Biochemist: The target is a Burkholderiales nucleotidyl transferase of the AbiEii/AbiGii toxin family: MSRNIAASVRARLKNMISPAADFNLLTTRFGLERLLYRLSISRHGQSFLLKGALLFTLWYQDRQRPTRDVDLLACSPTDVDHLVALFREVCEMDVDDGVSFDPESVRGVGLNTAKAGVVRITLLGDLARARLPIQIDIGHGDAVTPGPMSVTFPCLLDDLPPPRLMAYPKPTVIAEKLHAIWSHGMTNTRMKDFYDLDILLHDEEIDVAELHPAIEATFANRGTSPPSALGGALPVGLTEAFGQHPIKASMWAAFLKKNHVPPTPFVEVIERLVVSLRRLSVL

The starting design is a 93-residue minibinder: SNKEKKKKFVEVLIKGIVKFHDSDDAKFEDQAQKLARSLMKIYLQFMETGGKDKERVKELIQEAREKDFDPENKKAANKFLDKVEKELDKVEN

Predicted starting complex, target first:
Amino acid sequence: MSRNIAASVRARLKNMISPAADFNLLTTRFGLERLLYRLSISRHGQSFLLKGALLFTLWYQDRQRPTRDVDLLACSPTDVDHLVALFREVCEMDVDDGVSFDPESVRGVGLNTAKAGVVRITLLGDLARARLPIQIDIGHGDAVTPGPMSVTFPCLLDDLPPPRLMAYPKPTVIAEKLHAIWSHGMTNTRMKDFYDLDILLHDEEIDVAELHPAIEATFANRGTSPPSALGGALPVGLTEAFGQHPIKASMWAAFLKKNHVPPTPFVEVIERLVVSLRRLSVL
Amino acid sequence: SNKEKKKKFVEVLIKGIVKFHDSDDAKFEDQAQKLARSLMKIYLQFMETGGKDKERVKELIQEAREKDFDPENKKAANKFLDKVEKELDKVEN
Repeated sequence: MSRNIAASVRARLKNMISPAADFNLLTTRFGLERLLYRLSISRHGQSFLLKGALLFTLWYQDRQRPTRDVDLLACSPTDVDHLVALFREVCEMDVDDGVSFDPESVRGVGLNTAKAGVVRITLLGDLARARLPIQIDIGHGDAVTPGPMSVTFPCLLDDLPPPRLMAYPKPTVIAEKLHAIWSHGMTNTRMKDFYDLDILLHDEEIDVAELHPAIEATFANRGTSPPSALGGALPVGLTEAFGQHPIKASMWAAFLKKNHVPPTPFVEVIERLVVSLRRLSVL
Repeated sequence: SNKEKKKKFVEVLIKGIVKFHDSDDAKFEDQAQKLARSLMKIYLQFMETGGKDKERVKELIQEAREKDFDPENKKAANKFLDKVEKELDKVEN
């Protein structure tokens, strides 16, 4: 039964291959979607907020970049053993969608990161003999402003039930990416944040009245002086010198190539971010 | 020549920065970013003085070794930093 469904799903995903989405991307997205569905209908479905790169699949389907990561915020503190047991329960759920997840593959480890209390869960899925390694990073204690949002995560196949989850609002996502730029300064190597912000800050749904409190809350929660403390000056990570730096240009070019994005000068992205942030009264 | 030794040192740093700044291996992404930022700091210091303050660069290498890497990644990070320090030692003040 499930093997016949798995073969059908695999064939349907192959029919979706395009210049924008190869088979590896499609199977990865399908695996993450189907894991999120199981989480959403489990007794743990309200224990987490969806964050990170998968939100771009939700918000910006035609401009997303590939990811194998699921990033979650736990609504309350928890430990590695409880999260392993939780995700084993999720893997054991029998859903008629062609993917199986191996409960015996679930592993967890606490990470030594600047974000204290991050737990990494890894597990293996299978779709018609295609192996689907999945990583789930789970934090806690972040500010979420104005508050969690109920979302429906998009399905690749229109006859499957979608995950219904709580997620980060756009203002918090922006605030966290800005915080990374402010806090790392000239040493910042996170090219993905510049790419993501260039999309987010041009979103017409962004409300300045919601954005400013989100920035204040996130910067305060992380102990960083807010953007207003610069008195209109640019942070180091948004200066022309940063954007023109040869190594930053090299990292940006490598990021774009890896993500199959046409080359653009990094300094032009920096300029657009500054213009957008001034328009939104952040700078 | 010393110019060639400085160029080789910088090439090792750039290779590391480019390799680690956006790792494809999601398992190690945060740890790779931590190493990439440390290498960027070392590069910036070296270029600021034109390689004339090796002691400050050595201090930054040691600071990178003391970063709180998880045990799995600490050995790999130190192995790369050993390569960086070895190339620095070839550079003449």

Where do they meet?

Structural biologist: All structures and outcomes here come from computed predictions of the interface, not from measurements. Binder helix 1 lies against target I247 and M251, ending near K258. Helix 2 crosses target H184, M186, T187 and T189, while binder loops reach target N112 and R120. The best design so far serves as the template for each change.

Biochemist: What happens with D22N and K34R in the binder?

Structural biologist: D22, in helix 1, forms a salt bridge and a backbone hydrogen bond with target K258; K34, in helix 2, has no steady partner. The design is predicted to bind far better and becomes the template. N22 keeps the backbone bond and adds one to the backbone of target A254, while R34 grazes target N112. An amide can donate a hydrogen bond where a carboxylate cannot, which may help, though neither change is isolated.

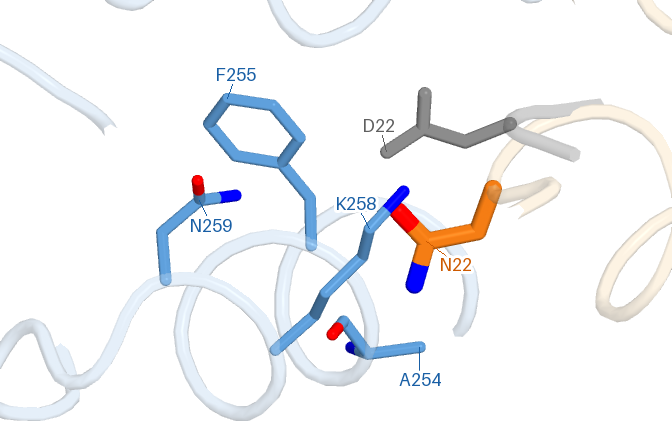
D22N beside target A254, F255 and K258, with the old side chain gray, the new one orange and target residues blue. The close-ups each come from a single predicted structure, whose polar contacts are dashed; the description keeps to bonds found in a majority of the models.

Biochemist: And D24A with R37L?

Structural biologist: Loop residue D24 pairs with target K258, and R37 in helix 2 rests on target H184, T187 and T189. The calculation strongly disfavors this design. It yields no reliable pose, so the lost charges are only a possible cause.

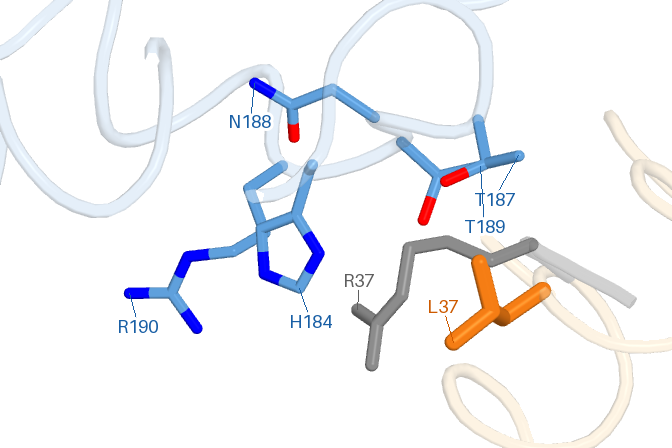
R37L near target H184, T187 and T189.

Biochemist: How about L44F and N73Y?

Structural biologist: L44 in helix 2 touches target M186, while N73 in helix 4 has no lasting contact. Together the changes are predicted to be very harmful. The binder cannot be placed with confidence; a rigid ring may fit poorly at 44, but either change could be responsible.

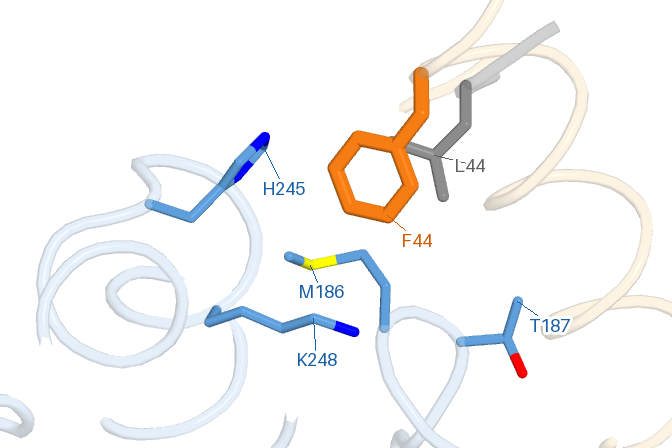
L44F near target M186, T187, H245 and K248.

Biochemist: What about I14L and S23W?

Structural biologist: I14 in helix 1 leans on target I247, and loop residue S23 bonds through its backbone to target K258. The pair is predicted to be harmless but no improvement, so the template stays. Both contacts persist, plausibly because leucine is similarly hydrophobic and a backbone bond needs no particular side chain.

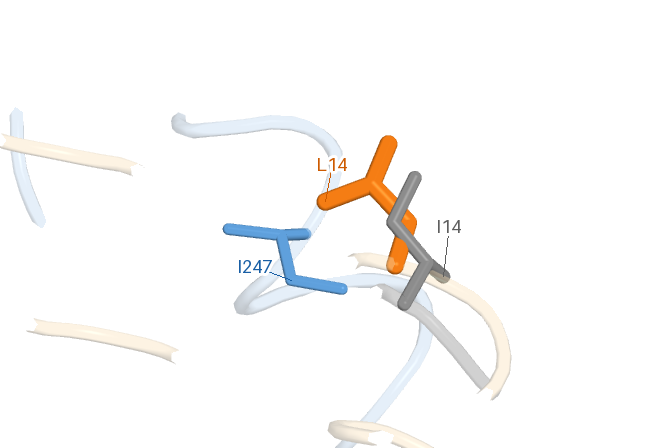
I14L beside target I247.

Biochemist: And V18W with D68Y?

Structural biologist: V18 in helix 1 brushes target M251 and A254; loop residue D68 touches target N112 and makes a backbone hydrogen bond to it. This design is far inferior by the score. There is no dependable pose to explain why, though both replacements may be too bulky.

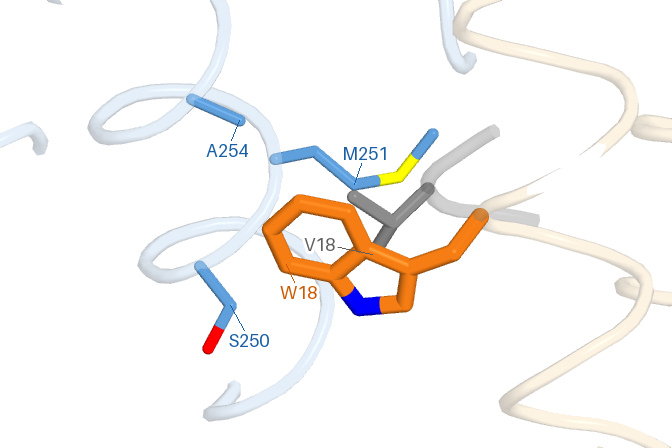
V18W near target S250, M251 and A254.

Biochemist: What do A26S and M40W do?

Structural biologist: The backbone of loop residue A26 bonds to target Q135, and M40 in helix 2 sits against target T187, I247 and K248. Predicted binding is much worse. S26 loses that bond, while W40 adds contacts with target M186 and H245. Extra contacts do not guarantee a better design: the indole may be awkward here, or the loop change may outweigh it.

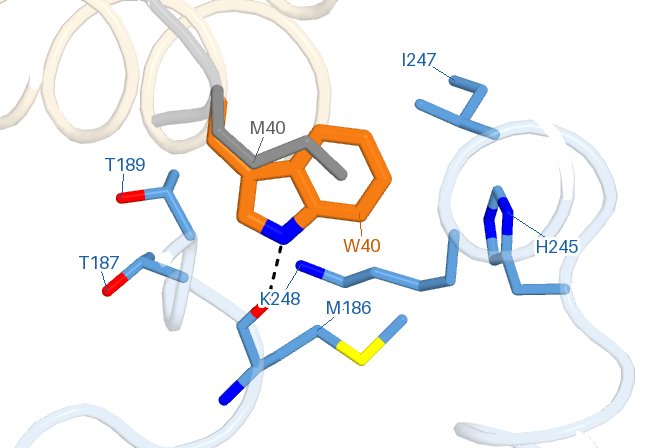
M40W among target M186, T187, H245, I247 and K248.

Biochemist: How do D30E and A36S fare?

Structural biologist: Both are in helix 2, with D30 near the like charge of target D137 and A36 against target T189. The calculation disfavors the pair. E30 gains a salt bridge to target R190 and S36 still meets T189, so the contacts do not explain it. Serine's lower helix propensity might contribute.

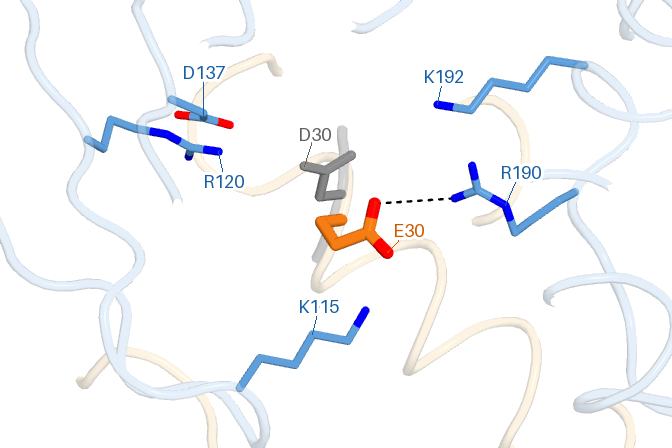
D30E near target K115, R120, D137 and R190.

Biochemist: And A26S with A36T?

Structural biologist: These alanines contact target Q135 and T189, respectively. Replacing them is predicted to be very harmful. S26 again loses the backbone bond, T36 stays on T189, and binder H21 and N22 lose their bonds to the backbone of target M251 and A254. That suggests the binder shifts. A26S is now a repeat suspect, but never appears alone.

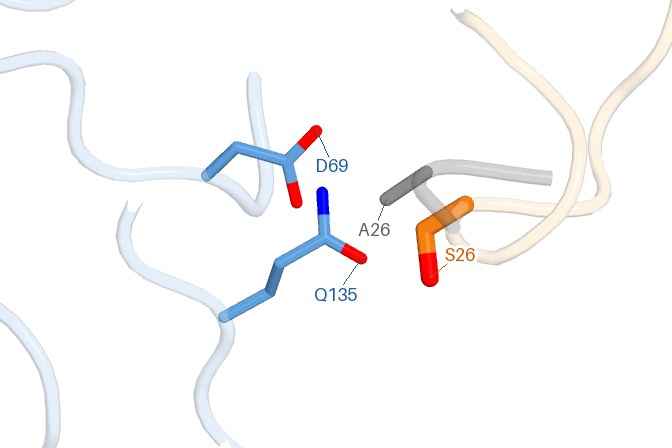
A26S beside target D69 and Q135.

Biochemist: What about R37K by itself?

Structural biologist: R37 lies across target H184, T187 and T189. With lysine, the design is predicted to bind far worse. No trustworthy pose emerges, but positive charge alone is apparently insufficient; the shape of the side chain may matter.

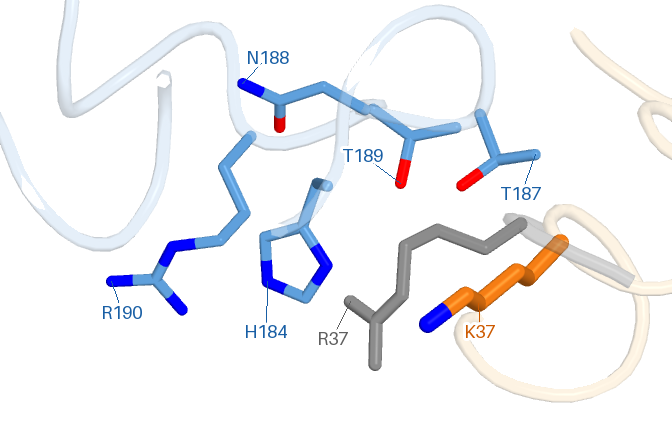
R37K near target H184, T187 and T189.

Biochemist: And K27S with A36L?

Structural biologist: Loop residue K27 makes a backbone bond to target R120, and A36 touches target T189. The design is strongly disfavored by the calculation. S27 loses that bond, L36 remains on T189, and binder N22 loses its bond to target A254. Leucine might wedge the surfaces apart, although the loop change could matter as much.

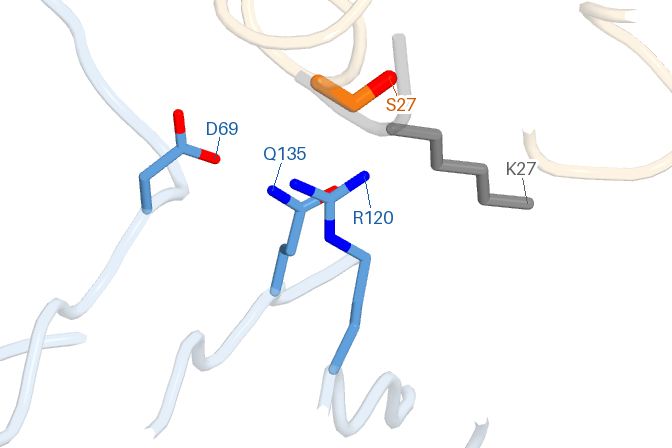
K27S near target D69, R120 and Q135.

Biochemist: What does M40H do?

Structural biologist: M40 spans target T187, I247 and K248. Histidine is far inferior by the score. The pose becomes uncertain, so I can only infer that a polar ring substitutes poorly for a flexible hydrophobic chain.

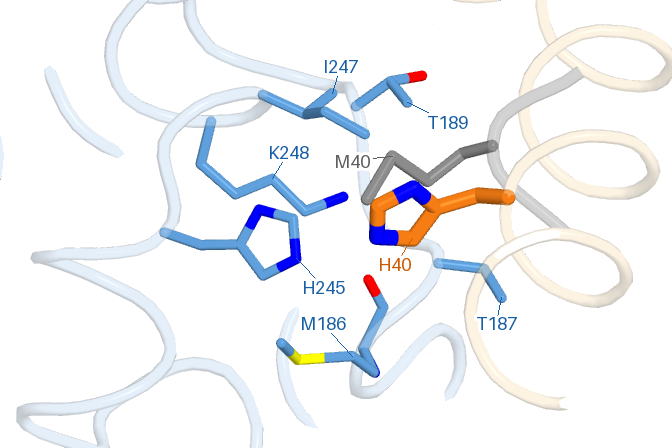
M40H among target T187, I247 and K248.

Biochemist: How about R37I?

Structural biologist: This again replaces the arginine on target H184, T187 and T189. It is predicted to bind worse, though the drop is smaller than with lysine. I37 touches target H184, T189 and R190 but leaves T187. Hydrophobic packing seems to replace part of what arginine supplies.

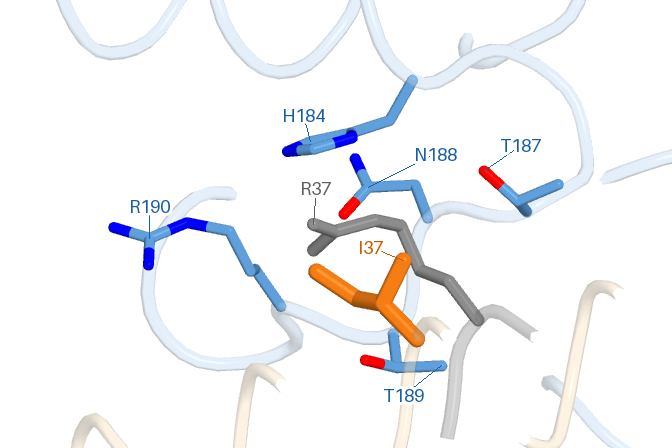
R37I near target H184, T187, T189 and R190.

Biochemist: And Y43E?

Structural biologist: Y43 in helix 2 covers target H245 and I247. The change is predicted to be very harmful. E43 retains only I247, and binder Q33 loses touch with target R190. A carboxylate probably cannot replace the broad aromatic face, and is costly to shield from water.

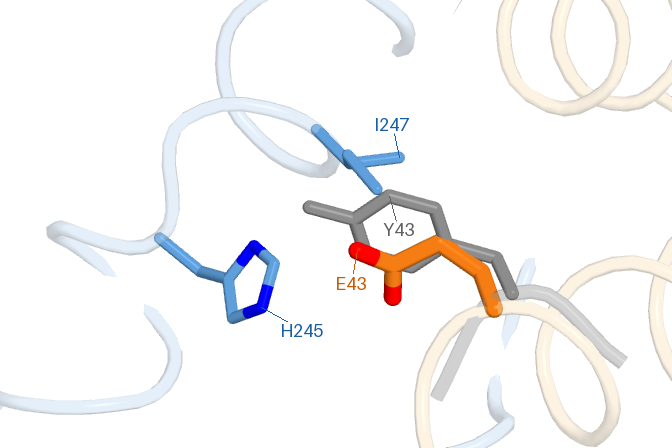
Y43E beside target H245 and I247.

Biochemist: What happens with H21A?

Structural biologist: H21 in helix 1 touches target M191 and M251 and bonds to the latter's backbone. The calculation favors alanine, which joins the template. A21 still meets M251, binder V18 gains target S250, and binder N22 now bonds to the backbone of target M251 and F255 instead of A254. The smaller residue may let the helices settle together.

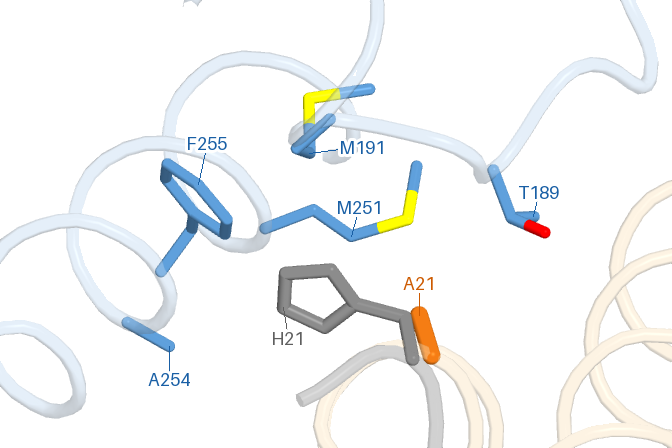
H21A near target M191, M251, A254 and F255.

Biochemist: And S23H with D24K?

Structural biologist: In this template's loop, S23 has its backbone bond to target K258, while D24 only skims target R68 and K258. The design is about equal by the score and is not kept. H23 just grazes K258 and K24 has no steady partner, suggesting these side chains contribute little.

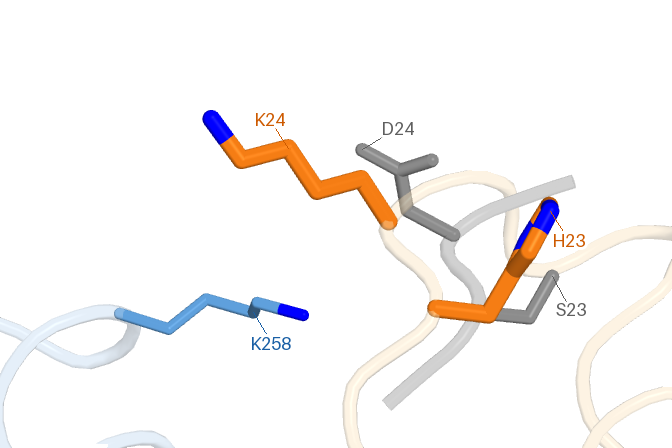
S23H and D24K beside target K258.

Biochemist: What about I14A and R34E?

Structural biologist: I14 rests on target I247, and R34 now bonds to the backbone of target N112. The pair is predicted to be helpful and is carried forward. A14 keeps I247, and E34 meets target A114. Binder E29 and D30 gain salt bridges to target K258 and K115, although D30 also nears the like charge of target D69. Binder R37 loses target T189, and M40 loses target I247. A small repositioning may improve charge pairing overall, but neither change can take sole credit.

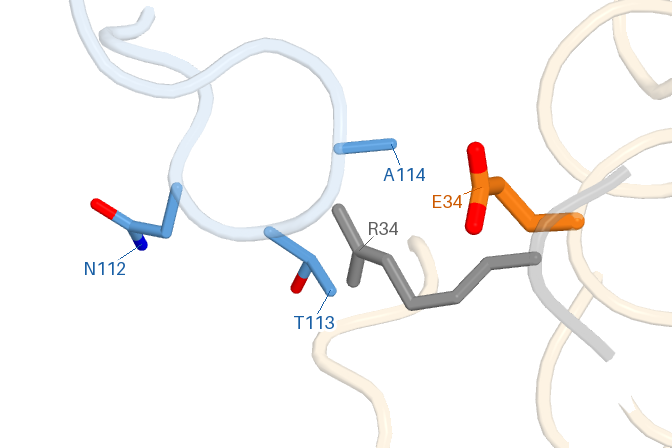
R34E near target N112, T113 and A114.

Biochemist: Which design is best overall?

Structural biologist: The one carrying I14A, H21A, D22N and K34E relative to the start. It has a confidently modelled interface and is predicted to bind far better than the starting design: SNKEKKKKFVEVLAKGIVKFANSDDAKFEDQAQELARSLMKIYLQFMETGGKDKERVKELIQEAREKDFDPENKKAANKFLDKVEKELDKVEN

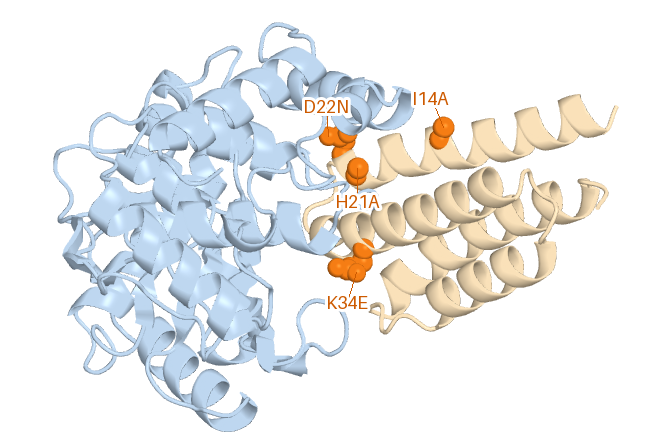
The whole final complex, with the target pale blue, the binder pale orange and side chains that differ from the start as orange spheres.

Biochemist: So what does this target want from a binder?

Structural biologist: On helix 1, the predictions favor compact nonpolar side chains against target I247, S250 and M251: A14, I17, V18 and especially the small A21. Beside them, N22 offers an amide to the target backbone.

On helix 2, they favor arginine at 37 against target H184 and T187, flexible methionine at 40 against target T187 and K248, and aromatic tyrosine at 43 over target H245 and I247. Single changes support all three. Acidic E29 and D30 pair with target lysines, while binder loop positions 23 and 24 appear tolerant.

The predictions argue against lysine or isoleucine at 37, histidine at 40 and glutamate at 43. Less certainly, since the evidence comes from paired changes, they favor keeping alanine at 36, preserving A26 and K27 in the loop, and avoiding large rings at 18, 40, 44 and 68.